# Designing a nanobody against MelA

The target is the VOC domain of MelA from Shewanella colwelliana.

Target sequence: GIEFTEFATPDLDFMHKVFIDFGFSKLKKHKQKDIVYYKQNDINFLLNNEKQGFSAQFAKTHGPAISSMGWRVEDANFAFEGAVARGAKPAADEVKDLPYPAIYGIGDSLIYFIDTFGDDNNIYTSDFEA

Starting nanobody, numbered sequentially along the chain: QLQLVESGGGLVQPGGSLRLSCEASGFPVGYYEMGWYRQAPGKQRELVAYIKWGNRLEYADSVKGRFTISRDNAKNTVYLQMNSLRPEDTAIYYCAKYLGKRRGEPLFYWGKGTPVTVSS

Computed backbone of the complex, before any changes:
Amino acid sequence: GIEFTEFATPDLDFMHKVFIDFGFSKLKKHKQKDIVYYKQNDINFLLNNEKQGFSAQFAKTHGPAISSMGWRVEDANFAFEGAVARGAKPAADEVKDLPYPAIYGIGDSLIYFIDTFGDDNNIYTSDFEA
Amino acid sequence: QLQLVESGGGLVQPGGSLRLSCEASGFPVGYYEMGWYRQAPGKQRELVAYIKWGNRLEYADSVKGRFTISRDNAKNTVYLQMNSLRPEDTAIYYCAKYLGKRRGEPLFYWGKGTPVTVSS
Repeated sequence: GIEFTEFATPDLDFMHKVFIDFGFSKLKKHKQKDIVYYKQNDINFLLNNEKQGFSAQFAKTHGPAISSMGWRVEDANFAFEGAVARGAKPAADEVKDLPYPAIYGIGDSLIYFIDTFGDDNNIYTSDFEA
Repeated sequence: QLQLVESGGGLVQPGGSLRLSCEASGFPVGYYEMGWYRQAPGKQRELVAYIKWGNRLEYADSVKGRFTISRDNAKNTVYLQMNSLRPEDTAIYYCAKYLGKRRGEPLFYWGKGTPVTVSS
């Protein structure tokens, strides 16, 4: 299933208001990147306002848009290698804003493979802070 | 076909330095978690230094501040700079490529190893 949807934006305040108006709650900020975590029930949104890197370039090209998605998998490395073996284009570490294996998806967006999810051990507890 | 070839090991006096190299073939090192492990005689193989996705670095407590892991993607090589070497660093050093988990346990592809001896 889908673990998160990441939105690239040049305008954090505008997108924050949109997320609040749609019923999301702002919960956490990323420890190292300009990325904010929002949640509504089981739906996780990331709002990325980095000025450089993949999300920044994606926002320059497309305006505010969905720049990546996190897919839940049993094992992230196995899923990544399997996708590349089937012809997916891998994303190098220097391209990505998040520290997970990823491939390019539709419209050159990223698909991250996430194998740490659930109540106790998930990316929001490890990589984000209140 | 995957291949990891370690080099740079040898005999060194306490306080000395060595730089280990791990040249990879069959895959680009910059896309995967890579690490250095070591095994002393009669002991289990243990983590020394590790590169996680996002270039997040992890070190064993016994080597923090003395060892540095790095990689050069253009040369497809992972390095271990070892400074202030001690006799307890004596071991065979192995380069490792993370393959994922099997029944909750990490699985690695291992190089053949390069021996390091720290002795007077």

All structures and outcomes here are computed predictions rather than measurements.

## Round 1

Problem: What do Y98N and G100T do in the binder's CDR3 loop?

Solution: The design ranks far worse than the start. Binder Tyr98 rested against target Asn77, and Gly100 grazed Asp75 and Asn77. No reliable pose remains, perhaps because a ring or the loop's flexibility is lost.

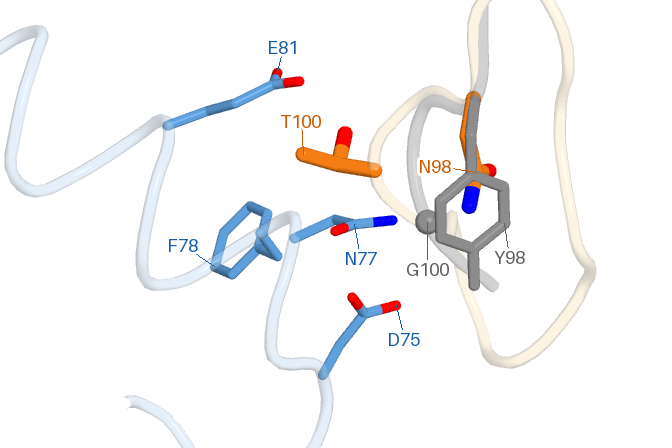
Y98N and G100T, with old side chains gray, new ones orange, and target Asp75, Asn77, Phe78 and Glu81 blue. Here and below, any dashes link polar atoms that lie close in one sampled model; the discussion ignores those that don't recur across predictions.

## Round 2

Problem: How about Y31W in CDR1 with W53R, G54V and R56W in CDR2?

Solution: This scores far below the start. Binder Tyr31 lay against target Phe80 and Pro90 to Ala92, while binder Trp53 covered Asn77 and Pro99 to Pro101. The new pose is too uncertain to show which swap matters.

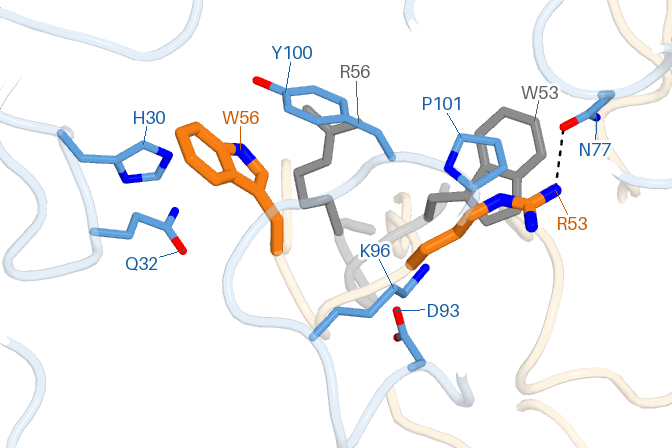
W53R and R56W near target His30, Asn77 and Tyr100.

## Round 3

Problem: What follows from Y98G and L99T in CDR3?

Solution: The pair ranks lower than the start. Binder Thr99 hydrogen-bonds to target Glu81, but the backbone bond from position 99 to target Asn77 disappears, as does the neighboring ring's packing.

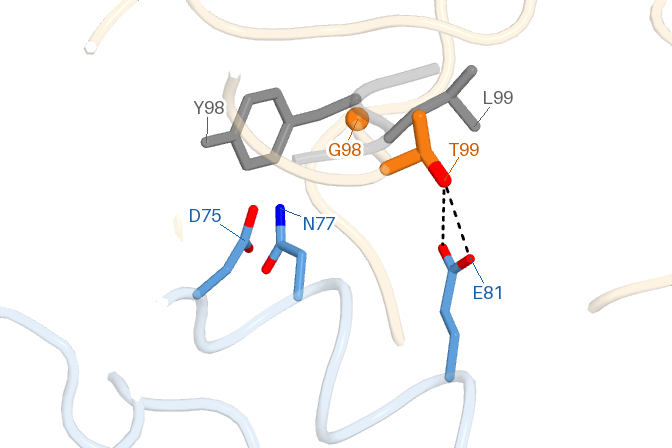
Y98G and L99T beside target Asp75, Asn77 and Glu81.

## Round 4

Problem: How do N55R in CDR2 and K97N in CDR3 fare?

Solution: They come out ahead in the prediction, giving a new running best. Binder Arg55 keeps the backbone bond to target Asp93 and reaches Glu94, an acidic spot that plausibly suits its positive charge. Position 97 gives up its salt bridge to target Glu81, while binder Glu33 and Trp53 gain hydrogen bonds to Asn77.

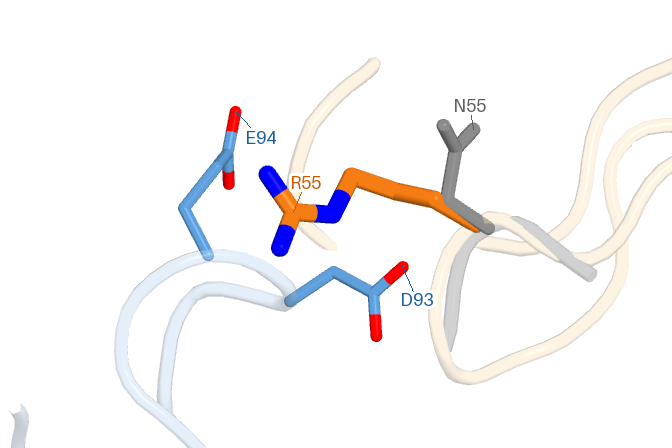
N55R beside target Asp93 and Glu94.

## Round 5

Problem: With those swaps carried forward, what do W53Y and L99H bring?

Solution: The design ranks far lower. Binder Tyr53 keeps most of tryptophan's contacts but misses target Phe80. Although binder His99 hydrogen-bonds to Glu81, target Asn77 loses its bonds to binder Glu33 and Tyr98, which may outweigh that gain.

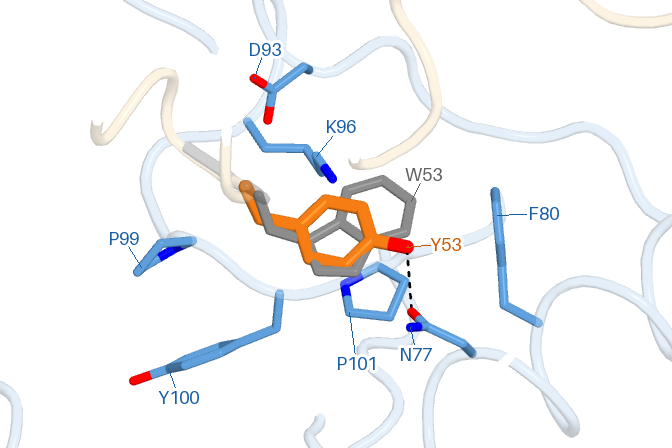
W53Y among target Asn77, Phe80 and Pro99 to Pro101.

## Round 6

Problem: What if W53Y is paired with R56F?

Solution: It falls far behind the running best. Binder Arg56 had hydrogen-bonded to the backbone of target Pro99, which a phenyl ring cannot do, but no dependable pose emerges to test that explanation.

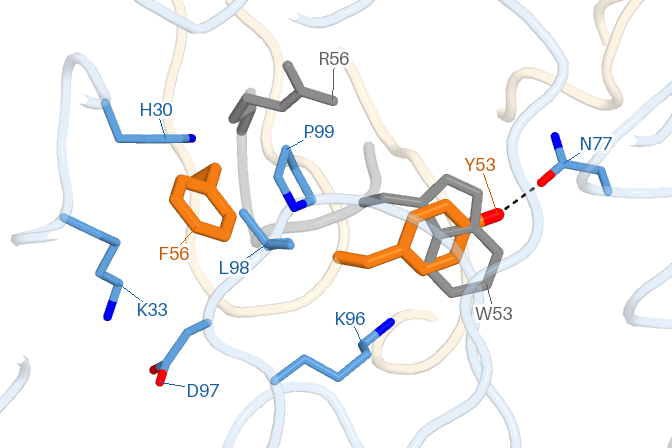
W53Y and R56F near target His30, Lys33 and Pro99.

## Round 7

Problem: How do W53Y and R56F perform alongside Y98P and G100R?

Solution: Together they score far below the running best, with no clear placement. Binder Tyr98 had met target Asn77 through both packing and a backbone bond; proline removes the aromatic ring and restricts the backbone.

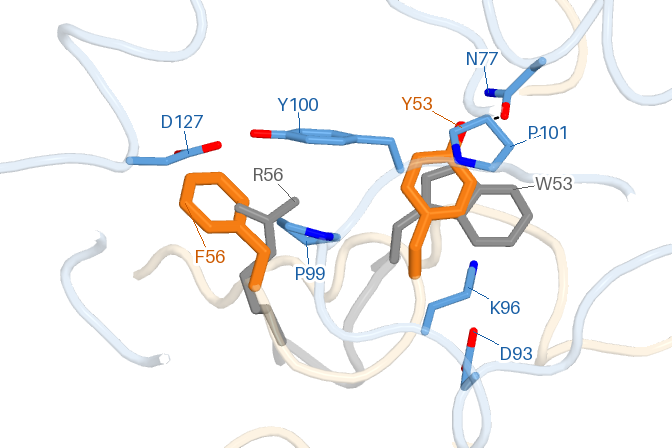
W53Y and R56F near target Asn77, Pro99 and Asp127.

## Round 8

Problem: And just W53Y with Y98P?

Solution: This also ranks far worse, and its docking is uncertain. Both replaced residues touched target Asn77, so changing them together may unsettle that patch.

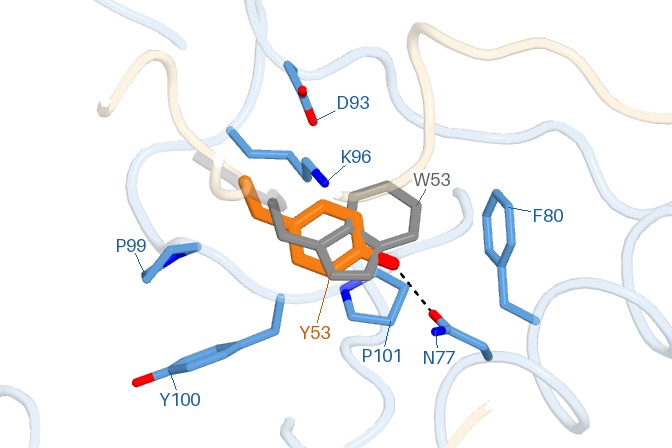
W53Y near target Asn77, Phe80 and Tyr100.

## Round 9

Problem: What happens with G30K, G54K, Y98N and L99Y, spanning all three loops?

Solution: The variant comes out far behind, without a trustworthy pose. Binder Gly30 and Gly54 both held target Asp93 through their backbones. Long lysines may crowd that approach despite their complementary charge.

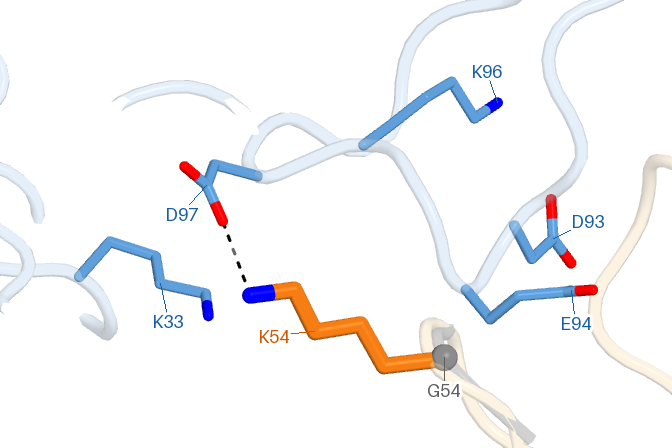
G54K near target Asp93, Glu94 and Lys96, with the old binder overlaid on the new pose.

## Round 10

Problem: Where do G30H and E33Y in CDR1 land?

Solution: They score far below the running best. Binder Gly30 bonded to the backbone of target Asp93, and binder Glu33 to Asn77. Two rings may not fit there, though the pose is too unsure to tell.

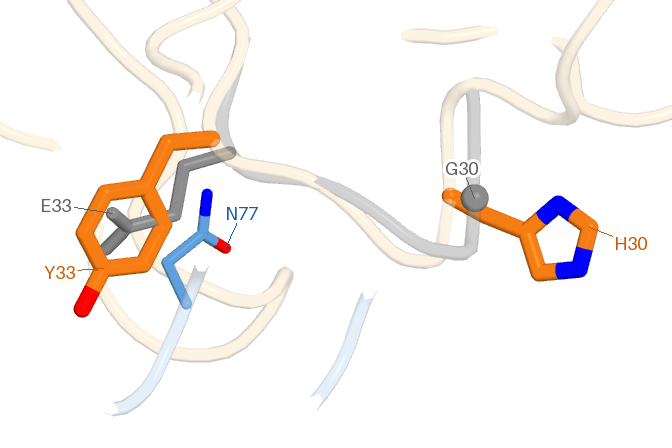
G30H and E33Y with target Asn77, the old binder overlaid on the new pose.

## Round 11

Problem: What comes of W53F, R55G, Y98R and L99V?

Solution: The set ranks far lower and cannot be placed reliably. Binder Phe53 lacks the side-chain donor for a hydrogen bond to target Asn77, one possible cost among four swaps.

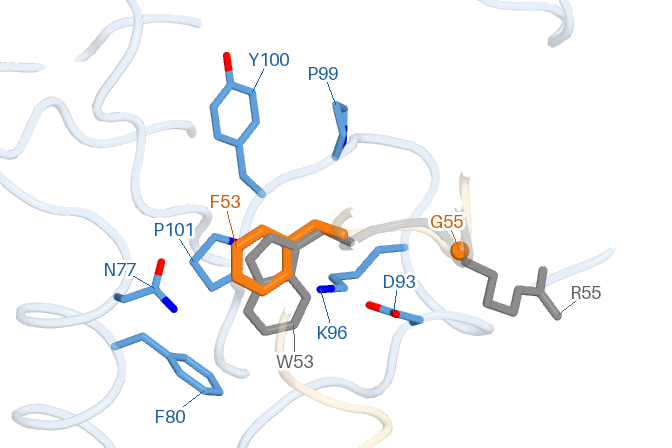
W53F and R55G near target Asn77, Asp93 and Pro99.

## Round 12

Problem: What is the effect of R55Y in CDR2 and R102V in CDR3?

Solution: The design is predicted to bind far worse, with no settled pose. Binder Arg55 had touched target Asp93 and Glu94, and binder Arg102 touched Phe78. Losing two positive charges may hurt at a site rich in acids.

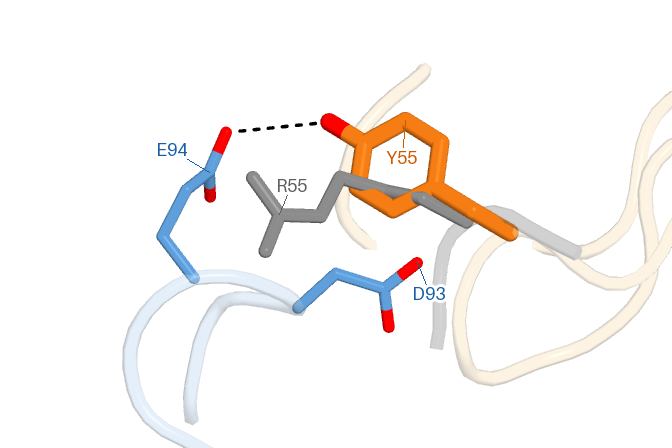
R55Y beside target Asp93 and Glu94.

## Round 13

Problem: How do the hydrophobic swaps G30I and L99F compare?

Solution: They rank far worse. Binder Phe99 leans on target Glu81 as leucine did, but Ile30 loses the backbone bond to target Asp93. Binder Arg55 and framework Arg71 also lose their bonds to that aspartate, suggesting it is an anchor.

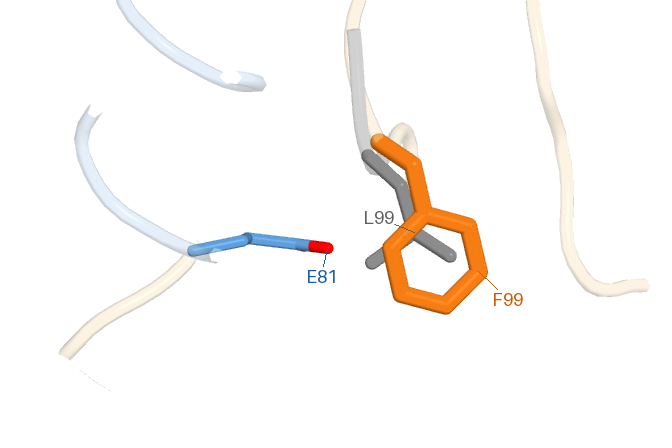
L99F beside target Glu81.

## Round 14

Problem: What about G30N with W53Y?

Solution: This ranks higher and becomes the running best. Binder Asn30 keeps the backbone bond to target Asp93 and adds a hydrogen bond to Glu94, which also gains a salt bridge from binder Arg71. Binder Tyr53 still covers target Pro99 to Pro101. The new polar contacts may explain the gain, but neither swap is tested alone.

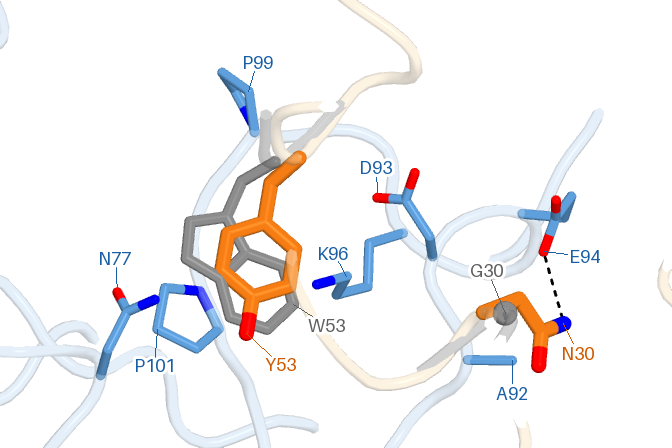
G30N and W53Y near target Asp93, Glu94 and Pro99.

## Round 15

Problem: From that design, where do N30S and L99V lead?

Solution: The result is far behind in the prediction. Binder Val99 picks up target Phe78, but Ser30 only brushes target Asp93, and Glu94 loses its bonds to binder positions 30, 71 and 73. Serine may be too short to sustain this network.

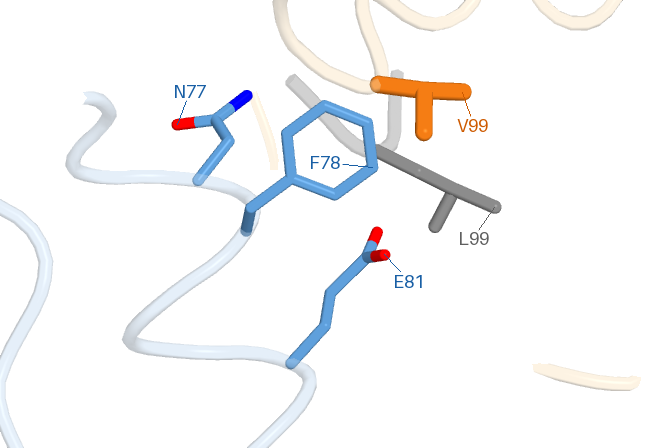
L99V beside target Asn77, Phe78 and Glu81.

## Round 16

Problem: What do Y32V in CDR1 and Y53I in CDR2 change?

Solution: The design scores far lower and lacks a convincing pose. Binder Tyr32 covered target Phe80, and binder Tyr53 covered Pro99 to Pro101. Smaller branched side chains probably cannot replace those flat surfaces.

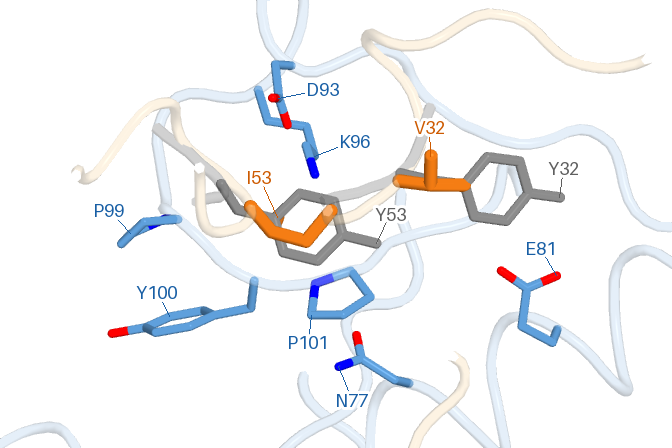
Y32V and Y53I near target Glu81 and Pro99 to Pro101.

## Round 17

Problem: How does the combination R55G, R56F, N97K and Y98P do?

Solution: It ranks slightly better and is carried forward. Binder Phe56 spreads across target His30, Gln32, Lys33 and Asp97 to Pro99, where arginine met only Pro99. Binder Lys97 restores the salt bridge to target Glu81, and binder Tyr53 hydrogen-bonds to Asn77. Binder Gly55 and Pro98 make little contact, perhaps offsetting the gains. Three of these swaps appeared in losing designs, so context seems to matter.

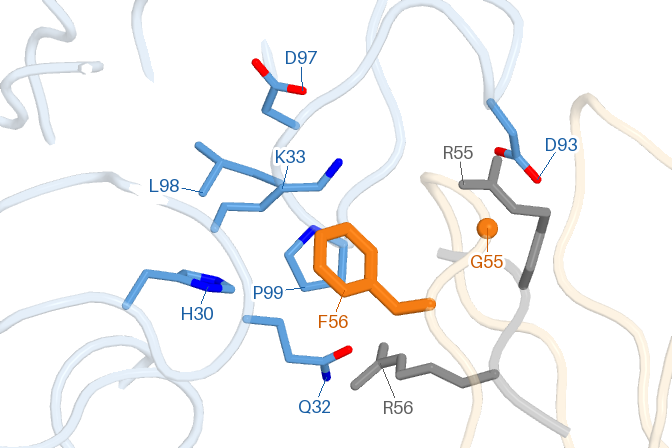
R55G and R56F near target His30, Lys33, Asp93 and Pro99.

## Round 18

Problem: What results from Y53F and F56R?

Solution: The pair ranks below the running best. Without a hydroxyl, binder Phe53 loses the hydrogen bond to target Asn77. Binder Arg56 trades broad packing for a salt bridge to target Asp127. Either change could account for the drop.

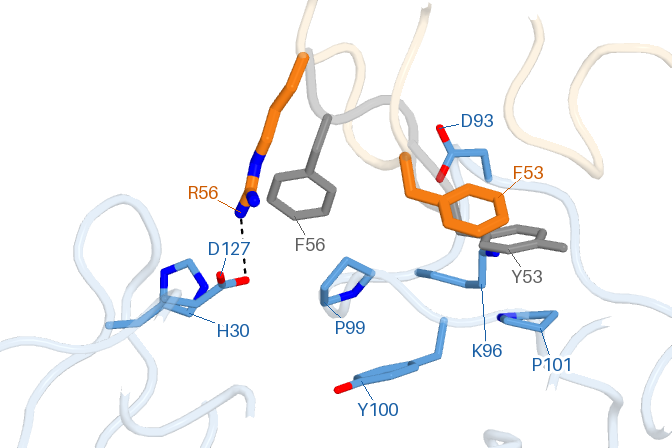
Y53F and F56R near target His30, Pro99 and Asp127.

## Round 19

Problem: How do Y53M and P98Y turn out?

Solution: They come out far behind. Binder Tyr98 regains a backbone bond to target Asn77, but binder Met53 lets go of that residue while retaining Pro99 to Pro101. Binder Phe56 also loses target His30 and Lys33, hinting that the ring at 53 helps position CDR2.

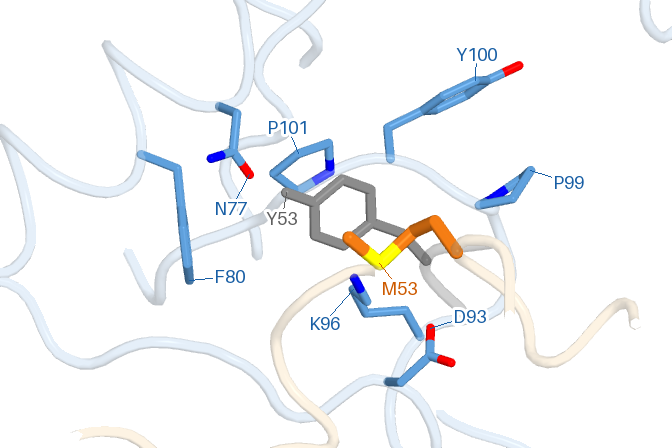
Y53M among target Asn77, Phe80 and Pro99 to Pro101.

## What the target wants

The best design overall comes from round 17 and ranks far above the start, with a confidently predicted interface. Its net swaps are G30N, W53Y, N55G, R56F and Y98P.

Final sequence: QLQLVESGGGLVQPGGSLRLSCEASGFPVNYYEMGWYRQAPGKQRELVAYIKYGGFLEYADSVKGRFTISRDNAKNTVYLQMNSLRPEDTAIYYCAKPLGKRRGEPLFYWGKGTPVTVSS

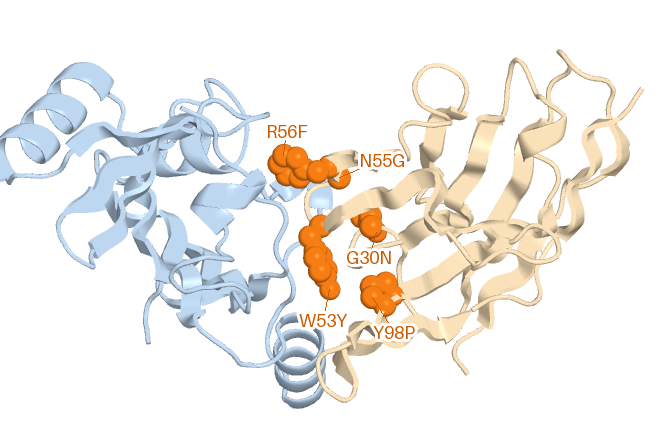
The final complex, with the target pale blue, the binder pale orange and side chains that differ from the start as orange spheres.

The predictions favor a polar network around target Asp93 and Glu94, supplied by binder Asn30, the Gly54 backbone, and framework Arg71 and Asn73. They also favor aromatic packing: binder Tyr31 on target Pro90 to Ala92, Tyr32 on Phe80 and Glu81, and Phe56 on the patch around His30 and Pro99. Binder position 53 does best with a ring that can also hydrogen-bond, tyrosine or tryptophan, spanning target Asn77 and Pro99 to Pro101. In CDR3, binder Lys97 and Lys101 pair with target Glu81 and Asp115.

The predictions disfavor nonaromatic residues at binder positions 32 and 53, bulk at 54, and swaps at 30 that break the backbone bond to target Asp93. Since every round combines swaps, these preferences remain inferences.